# Mutational refinement of a minibinder against ribosome-binding factor A

The target is ribosome-binding factor A from Chloroflexota.

Target sequence: MRRMESINGVLQKEVSDVLLFDLNDPRLAKLITVTRVQTSNDLKYAKIYVSILDDSSAKDTVEEIMAVLNGASGFISKKIKGKIKFKTVPHLAFSLDNSINDGMKILDILEQVSYPISGEK

Starting binder sequence: MEEEEKEIYEEILELLMELLEPLKDMKQNVKYEMERLKEKLKKAGGGDENGKRYPRKLEMAKEHYGQAKRQIKRVEKKIKKVEKELS

All structures and binding outcomes described here come from computation, and none has been measured.

## Round 1

The binder receives L16P, L19S, L23Y and Y54D. Beforehand, L16 grazes target L107 and L110, L19 rests on target G103 and M104, L23 meets target I100, and Y54 meets target F21. The set is predicted to be severely damaging, and the starting sequence remains the working design. No reliable complex emerges. Proline may disrupt helix 1 while serine and aspartate remove hydrophobic packing.

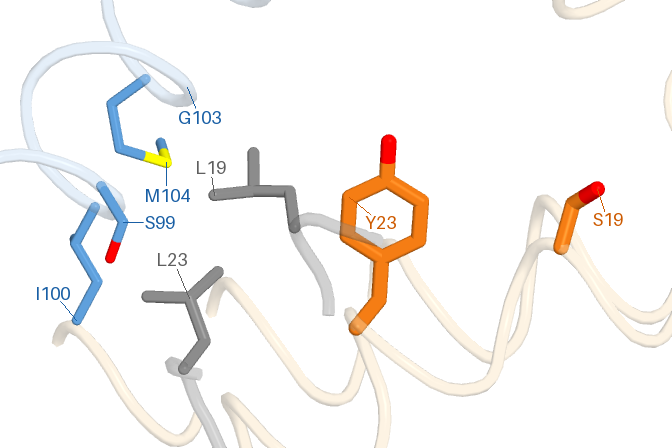
L23Y and L19S laid onto the earlier pose, with old side chains gray, new ones orange, and target S99, I100, G103 and M104 blue. These views use one predicted model apiece and draw its polar contacts as dashes; the text goes by what most predictions agree on, which may be fewer bonds.

## Round 2

L15F enlarges a helix 1 residue that has no persistent target contact. It is predicted to be advantageous and enters the working design. F15 packs against target G103, I106 and L110, suggesting that the ring reaches a hydrophobic helix face that leucine cannot.

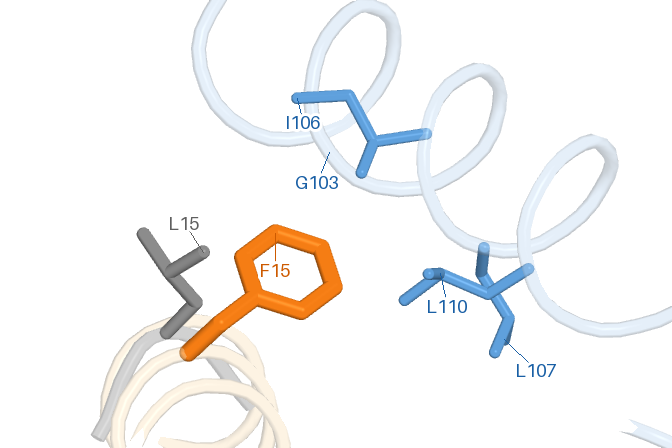
L15F beside target G103, I106, L107 and L110.

## Round 3

L19H, Q71Y and V75A alter residues facing one target helix: L19 touches target G103, Q71 touches target M104, and V75 brushes target M104 and L107. The combination is computed to be strongly unfavorable and is dropped. H19 hydrogen-bonds to the target S99 backbone and Y71 to target D108, but packing is lost elsewhere, including between F15 and target L110. Polar bonds may compensate poorly for a disturbed hydrophobic fit.

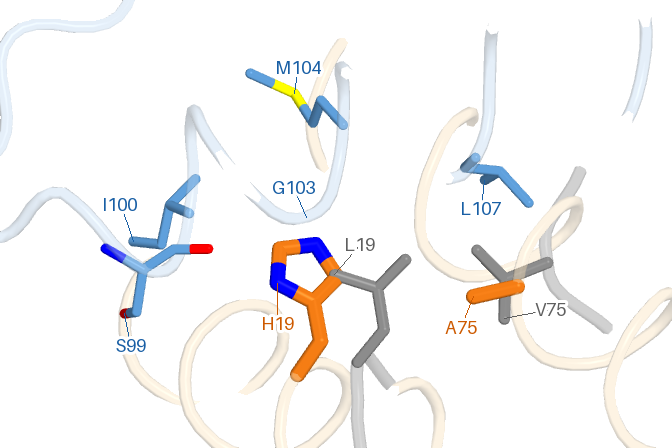
L19H and V75A with target S99, I100, G103, M104 and L107.

## Round 4

The mutations are L19R, Y54L, R74F and K81E. L19 contacts target G103 and Y54 contacts target F21, while K81 has no regular partner. R74 lies across target M104 and L107 and forms salt bridges with target D108 and E111. The variant is predicted to diminish binding sharply and is discarded. F74 cannot form those bridges, and R19 brings charge to a nonpolar patch, either of which could contribute.

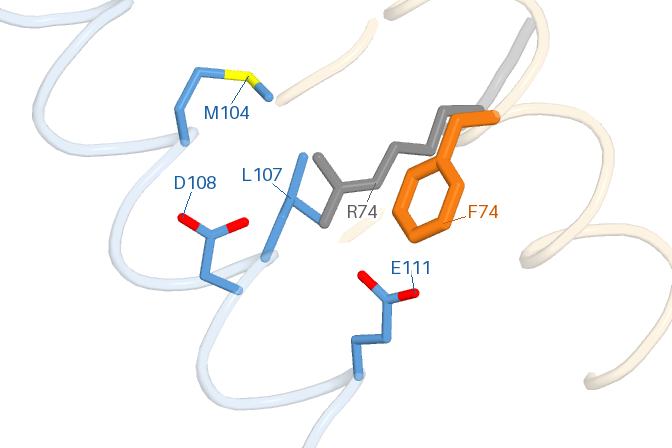
R74F near target M104, L107, D108 and E111.

## Round 5

Y9M, L16A and L23M all fall in helix 1. Y9 has no stable contact, L16 skims target L107, and L23 touches target I100. The result is computed to be unfavorable and is not kept. A16 packs against target L107 and M23 adds target M104, but F15 loses target L110, P22 loses target I100, and Y32 loses its hydrogen bond to target D17. These mixed changes offer no clear explanation.

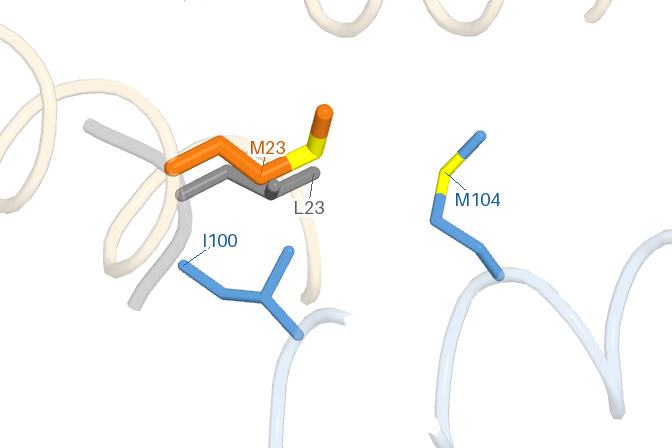
L23M with target I100 and M104.

## Round 6

This round combines Y9D, L19Q, E33R and L37F. Y9 lacks a steady partner, L19 meets target G103, and L37 meets target L20 and F21. E33 lies against target L20 and L31 and hydrogen-bonds to target T33. The set is predicted to be highly damaging and is rejected. No dependable pose is obtained, so causes such as the charge reversal at 33 or polarity at 19 remain conjecture.

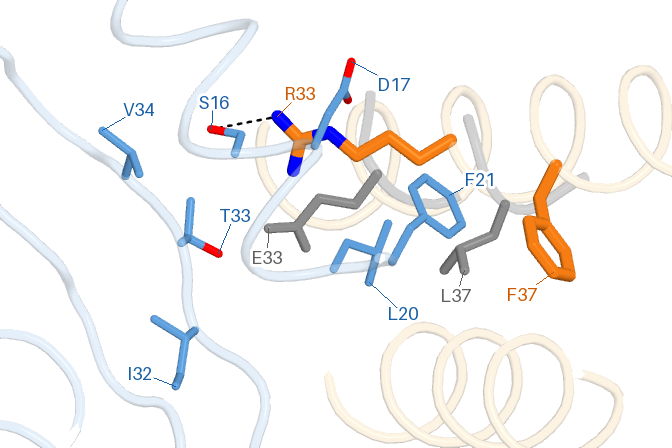
E33R and L37F with target S16, D17, L20, F21 and T33.

## Round 7

The binder takes Y32F, R36K, L37V and K78S. Y32 hydrogen-bonds to target D17, with which R36 forms a salt bridge. L37 covers target L20 and F21, and K78 touches target L107. Predicted to diminish binding, the set is left behind. K36 preserves the bridge, but F32 disengages, V37 loses target L20, and S78 makes only glancing contact. The missing hydroxyl and shorter side chains probably loosen the fit.

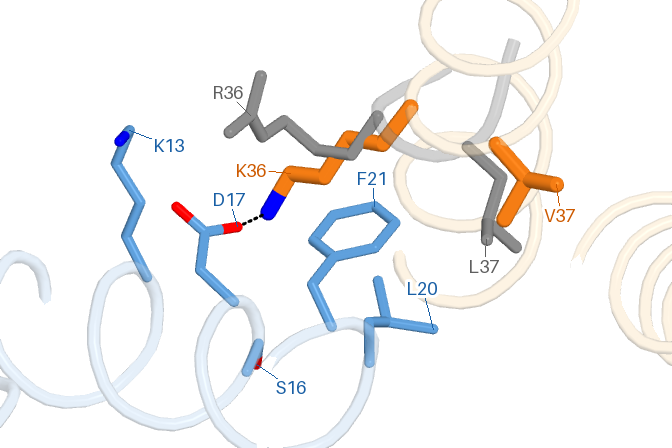
R36K and L37V facing target K13, S16, D17, L20 and F21.

## Round 8

E33V, R53I and Q67K are tested together. E33 contacts target L20, L31 and T33, R53 hydrogen-bonds to the target N24 backbone, and Q67 grazes target L53. They are predicted to be tolerated, without gain, and are not retained. I53 and K67 make no lasting contact. V33 loses the hydrogen bond to target T33 but stays against target L20 and L31, where hydrophobic packing may compensate.

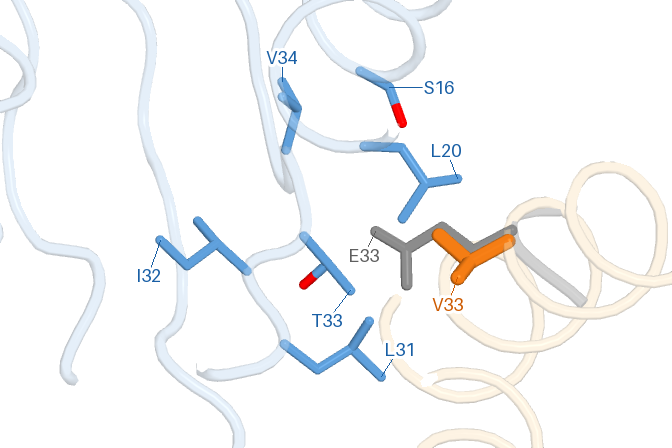
E33V among target S16, L20, L31, I32 and T33.

## Round 9

The mutations are E33Q, K78E and K80R. E33 hydrogen-bonds to target T33, K78 rests on target L107, and K80 has no consistent contact. Together they are predicted to boost binding, and all join the working design. Q33 adds a hydrogen bond to the target I32 backbone, plausibly because an amide can donate where a carboxylate cannot. E78 packs more broadly and hydrogen-bonds to target Y115, despite the nearby like charge of target E111. The individual contributions are unresolved.

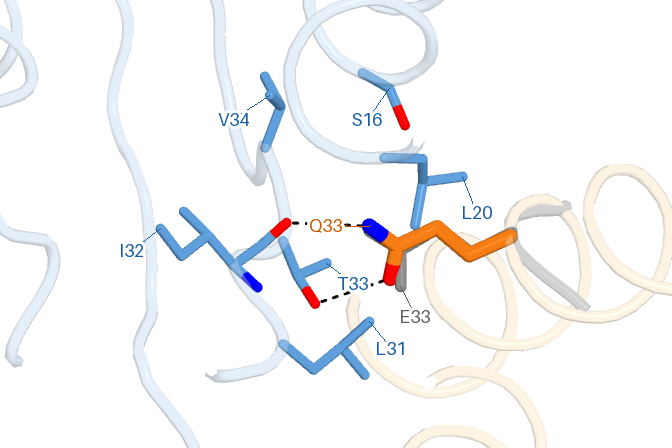
E33Q among target S16, L20, L31, I32 and T33.

## Round 10

P22M, M26K and E85A come next. P22 touches target I100, and M26 touches target T33, L53 and I100. E85 lies on target Y115 and I117 and hydrogen-bonds to the backbone of target I117 and S118. The effect is computed to be neutral, leaving the working design unchanged. M22 adds target S99, perhaps offsetting losses as K26 keeps only target I100 and A85 only target Y115.

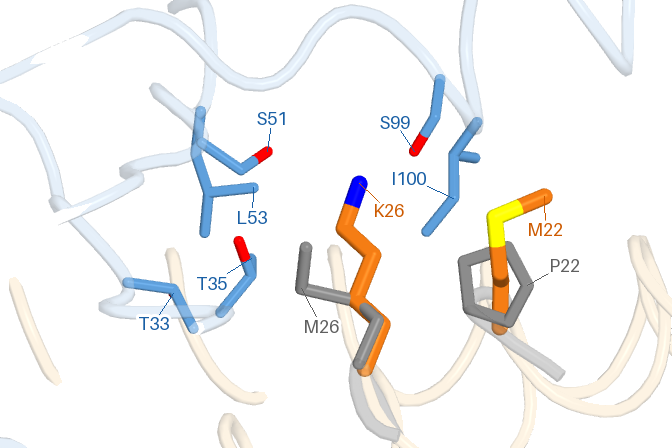
M26K and P22M with target T33, L53, S99 and I100.

## Round 11

P22M is now combined with N29M, K57L and M60Q. P22 meets target I100, and M60 meets target K30 and L31. N29 hydrogen-bonds to target Q12 and the target V34 backbone, and K57 to the backbone of target L19 and L20. The set is computed to be favorable and is carried forward. M22 packs against target S99 and I100, M29 against target Q12 and T33, and L57 against target L31, whose backbone gains a hydrogen bond from Q60. Added nonpolar packing may outweigh the lost polar bonds, though no single mutation can be credited.

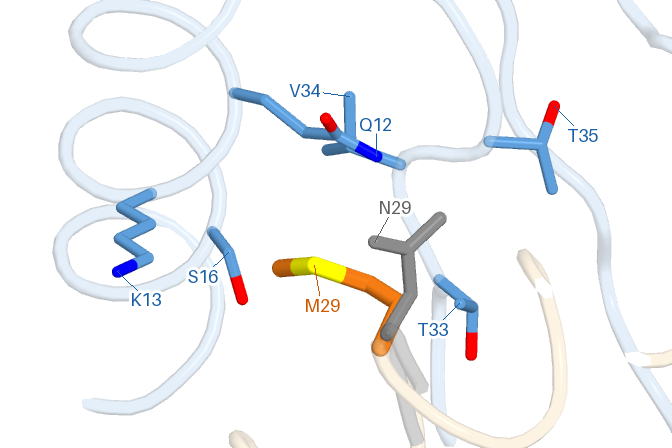
N29M near target Q12, K13, S16, T33 and V34.

## Round 12

L23I, K40R and E85A replace residues touching target I100, target F21 and the target segment around I117, respectively. The trio is predicted to be tolerated but is not adopted. I23 and R40 keep their partners, as might be expected of conservative changes, and A85 retains target Y115.

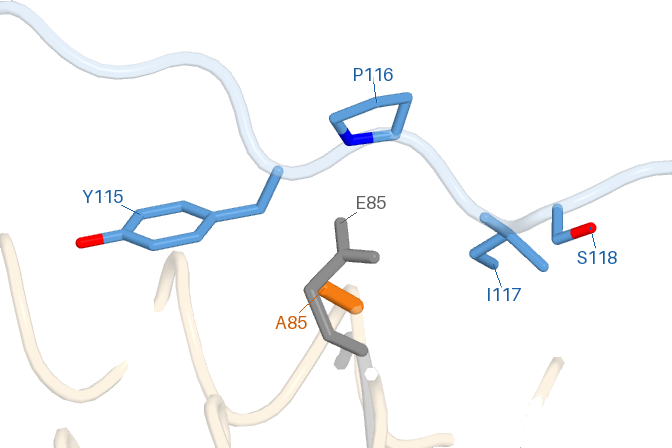
E85A beside target Y115, P116, I117 and S118.

## Round 13

E85A is tested alone, replacing the glutamate that bonds to the backbone of target I117 and S118. It is computed to be neutral, and E85 stays. A85 touches only target Y115, so those peripheral hydrogen bonds to a loop appear to contribute little.

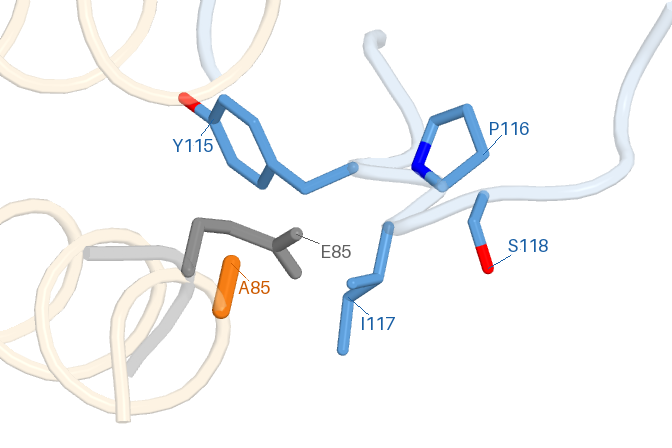
E85A with the target loop from Y115 to S118.

## Round 14

R53M, R56M, Q71Y and R74N all lie in helix 2. R53 bonds to the backbone of target L19, L20 and L28, R56 brushes target A29, Q71 meets target M104, and R74 pairs with target D108 and E111. The variant is predicted to be damaging and is set aside. M56 packs against target A29 and Y71 keeps target M104, but M53 and N74 largely disengage. Losing the arginines' polar interactions is a likely cause.

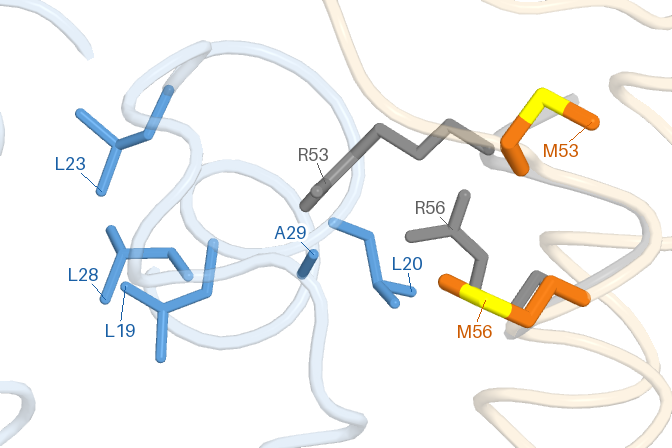
R53M and R56M near target L19, L20, L23, L28 and A29.

## Round 15

M26K alone changes a residue resting on target I100. It is predicted to be tolerated, and the working design keeps methionine. K26 retains that contact, adds target T35 and hydrogen-bonds to target S51. Its aliphatic stem probably stands in for methionine.

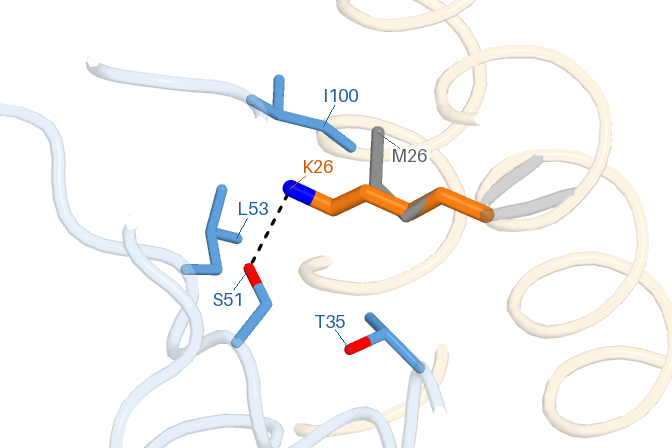
M26K with target T35, S51, L53 and I100.

## Round 16

This round introduces K40F, Y54I, L57K and H64F. K40 and Y54 contact target F21, L57 contacts target L31, and H64 contacts target L53. The outcome is computed to be essentially unchanged, and none is kept. F40 and I54 still meet target F21, K57 regains its backbone bonds, and F64 adds target L31 and I52. R53 loses bonds to target L19 and L28, possibly cancelling these gains.

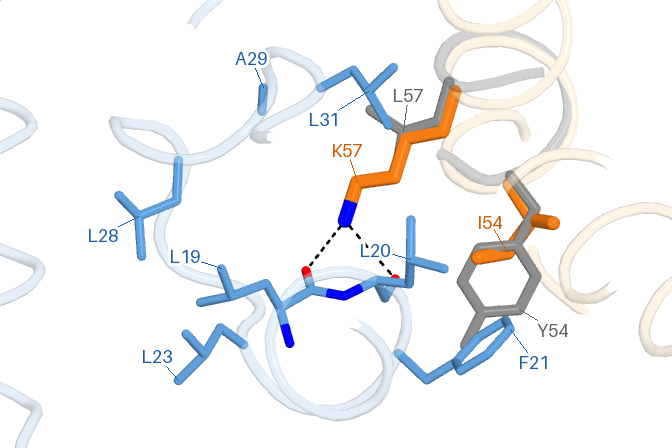
L57K and Y54I near target L19, L20, F21, L28 and L31.

## Round 17

K40R, Q67E and E85A are applied together. K40 touches target F21, Q67 has no steady partner, and E85 engages target Y115, I117 and S118. The set is predicted to be tolerated and goes no further. R40 keeps target F21, E67 remains free and A85 keeps target Y115, so the central interface seems undisturbed.

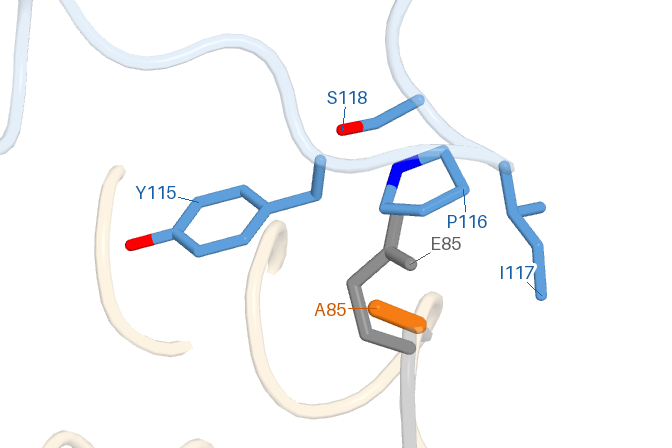
E85A alongside target Y115, P116, I117 and S118.

## Round 18

G66A adds a methyl group at a helix 2 position without regular target contact. The change is computed to be neutral, and glycine remains. A66 also finds no partner, and alanine's greater helix propensity apparently adds little.

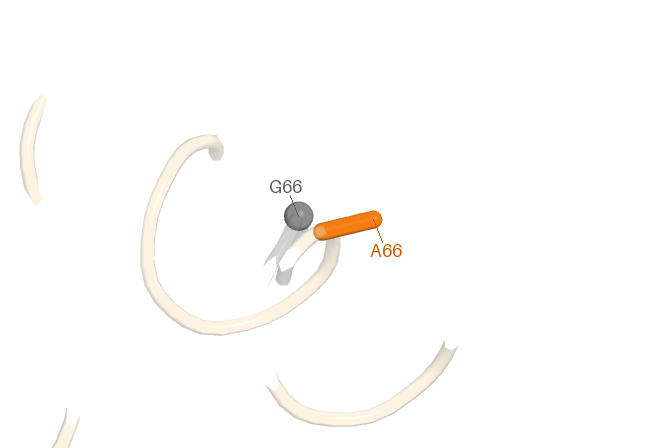
G66A, with no target residue close enough to be drawn.

## Round 19

M29F replaces the methionine lying against target Q12 and T33. It is predicted to be tolerated but is not taken up. F29 contacts target Q12, K13 and S16, seemingly exchanging strand packing for comparable helix packing.

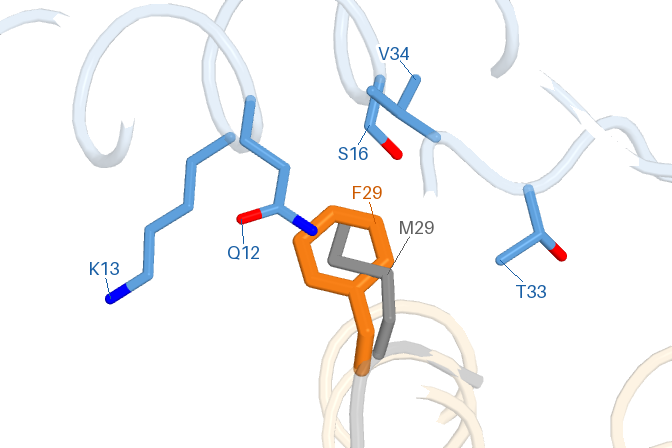
M29F near target Q12, K13, S16, T33 and V34.

## Final design and target preferences

The best design carries L15F, P22M, N29M, E33Q, K57L, M60Q, K78E and K80R. It is computed to be far more favorable than the start, with a confidently predicted interface.

Final binder sequence: MEEEEKEIYEEILEFLMELLEMLKDMKQMVKYQMERLKEKLKKAGGGDENGKRYPRLLEQAKEHYGQAKRQIKRVEKEIRKVEKELS

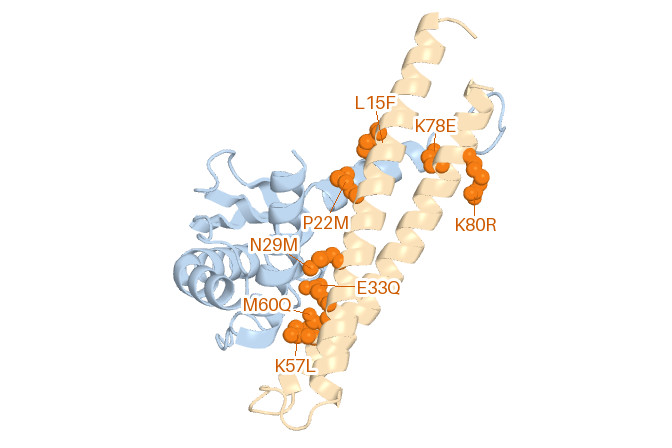
The final complex, with the target pale blue, the binder pale orange, and side chains that differ from the start as orange spheres.

The predictions favor hydrophobic coverage of the target helix from I100 to L110, supplied by binder F15, L19, M22 and L23. The aromatic ring at 15 is the only gain traced to a single mutation. Around target L20, F21, L31 and T33, they favor nonpolar side chains at binder 29, 37 and 57, together with glutamines at 33 and 60 that bond to the target backbone.

The favored polar contacts are binder Y32 and R36 with target D17, R53 with the target backbone, R74 with target D108 and E111, and E78 with target Y115. Lysine at binder 26, phenylalanine at 29 and alanine at 66 or 85 are each predicted to be tolerated.

The predictions argue against polar or charged replacements for binder L19, loss of R74, and changes to L16 or L37. Every variant containing one of these fares worse, although each also carries other mutations.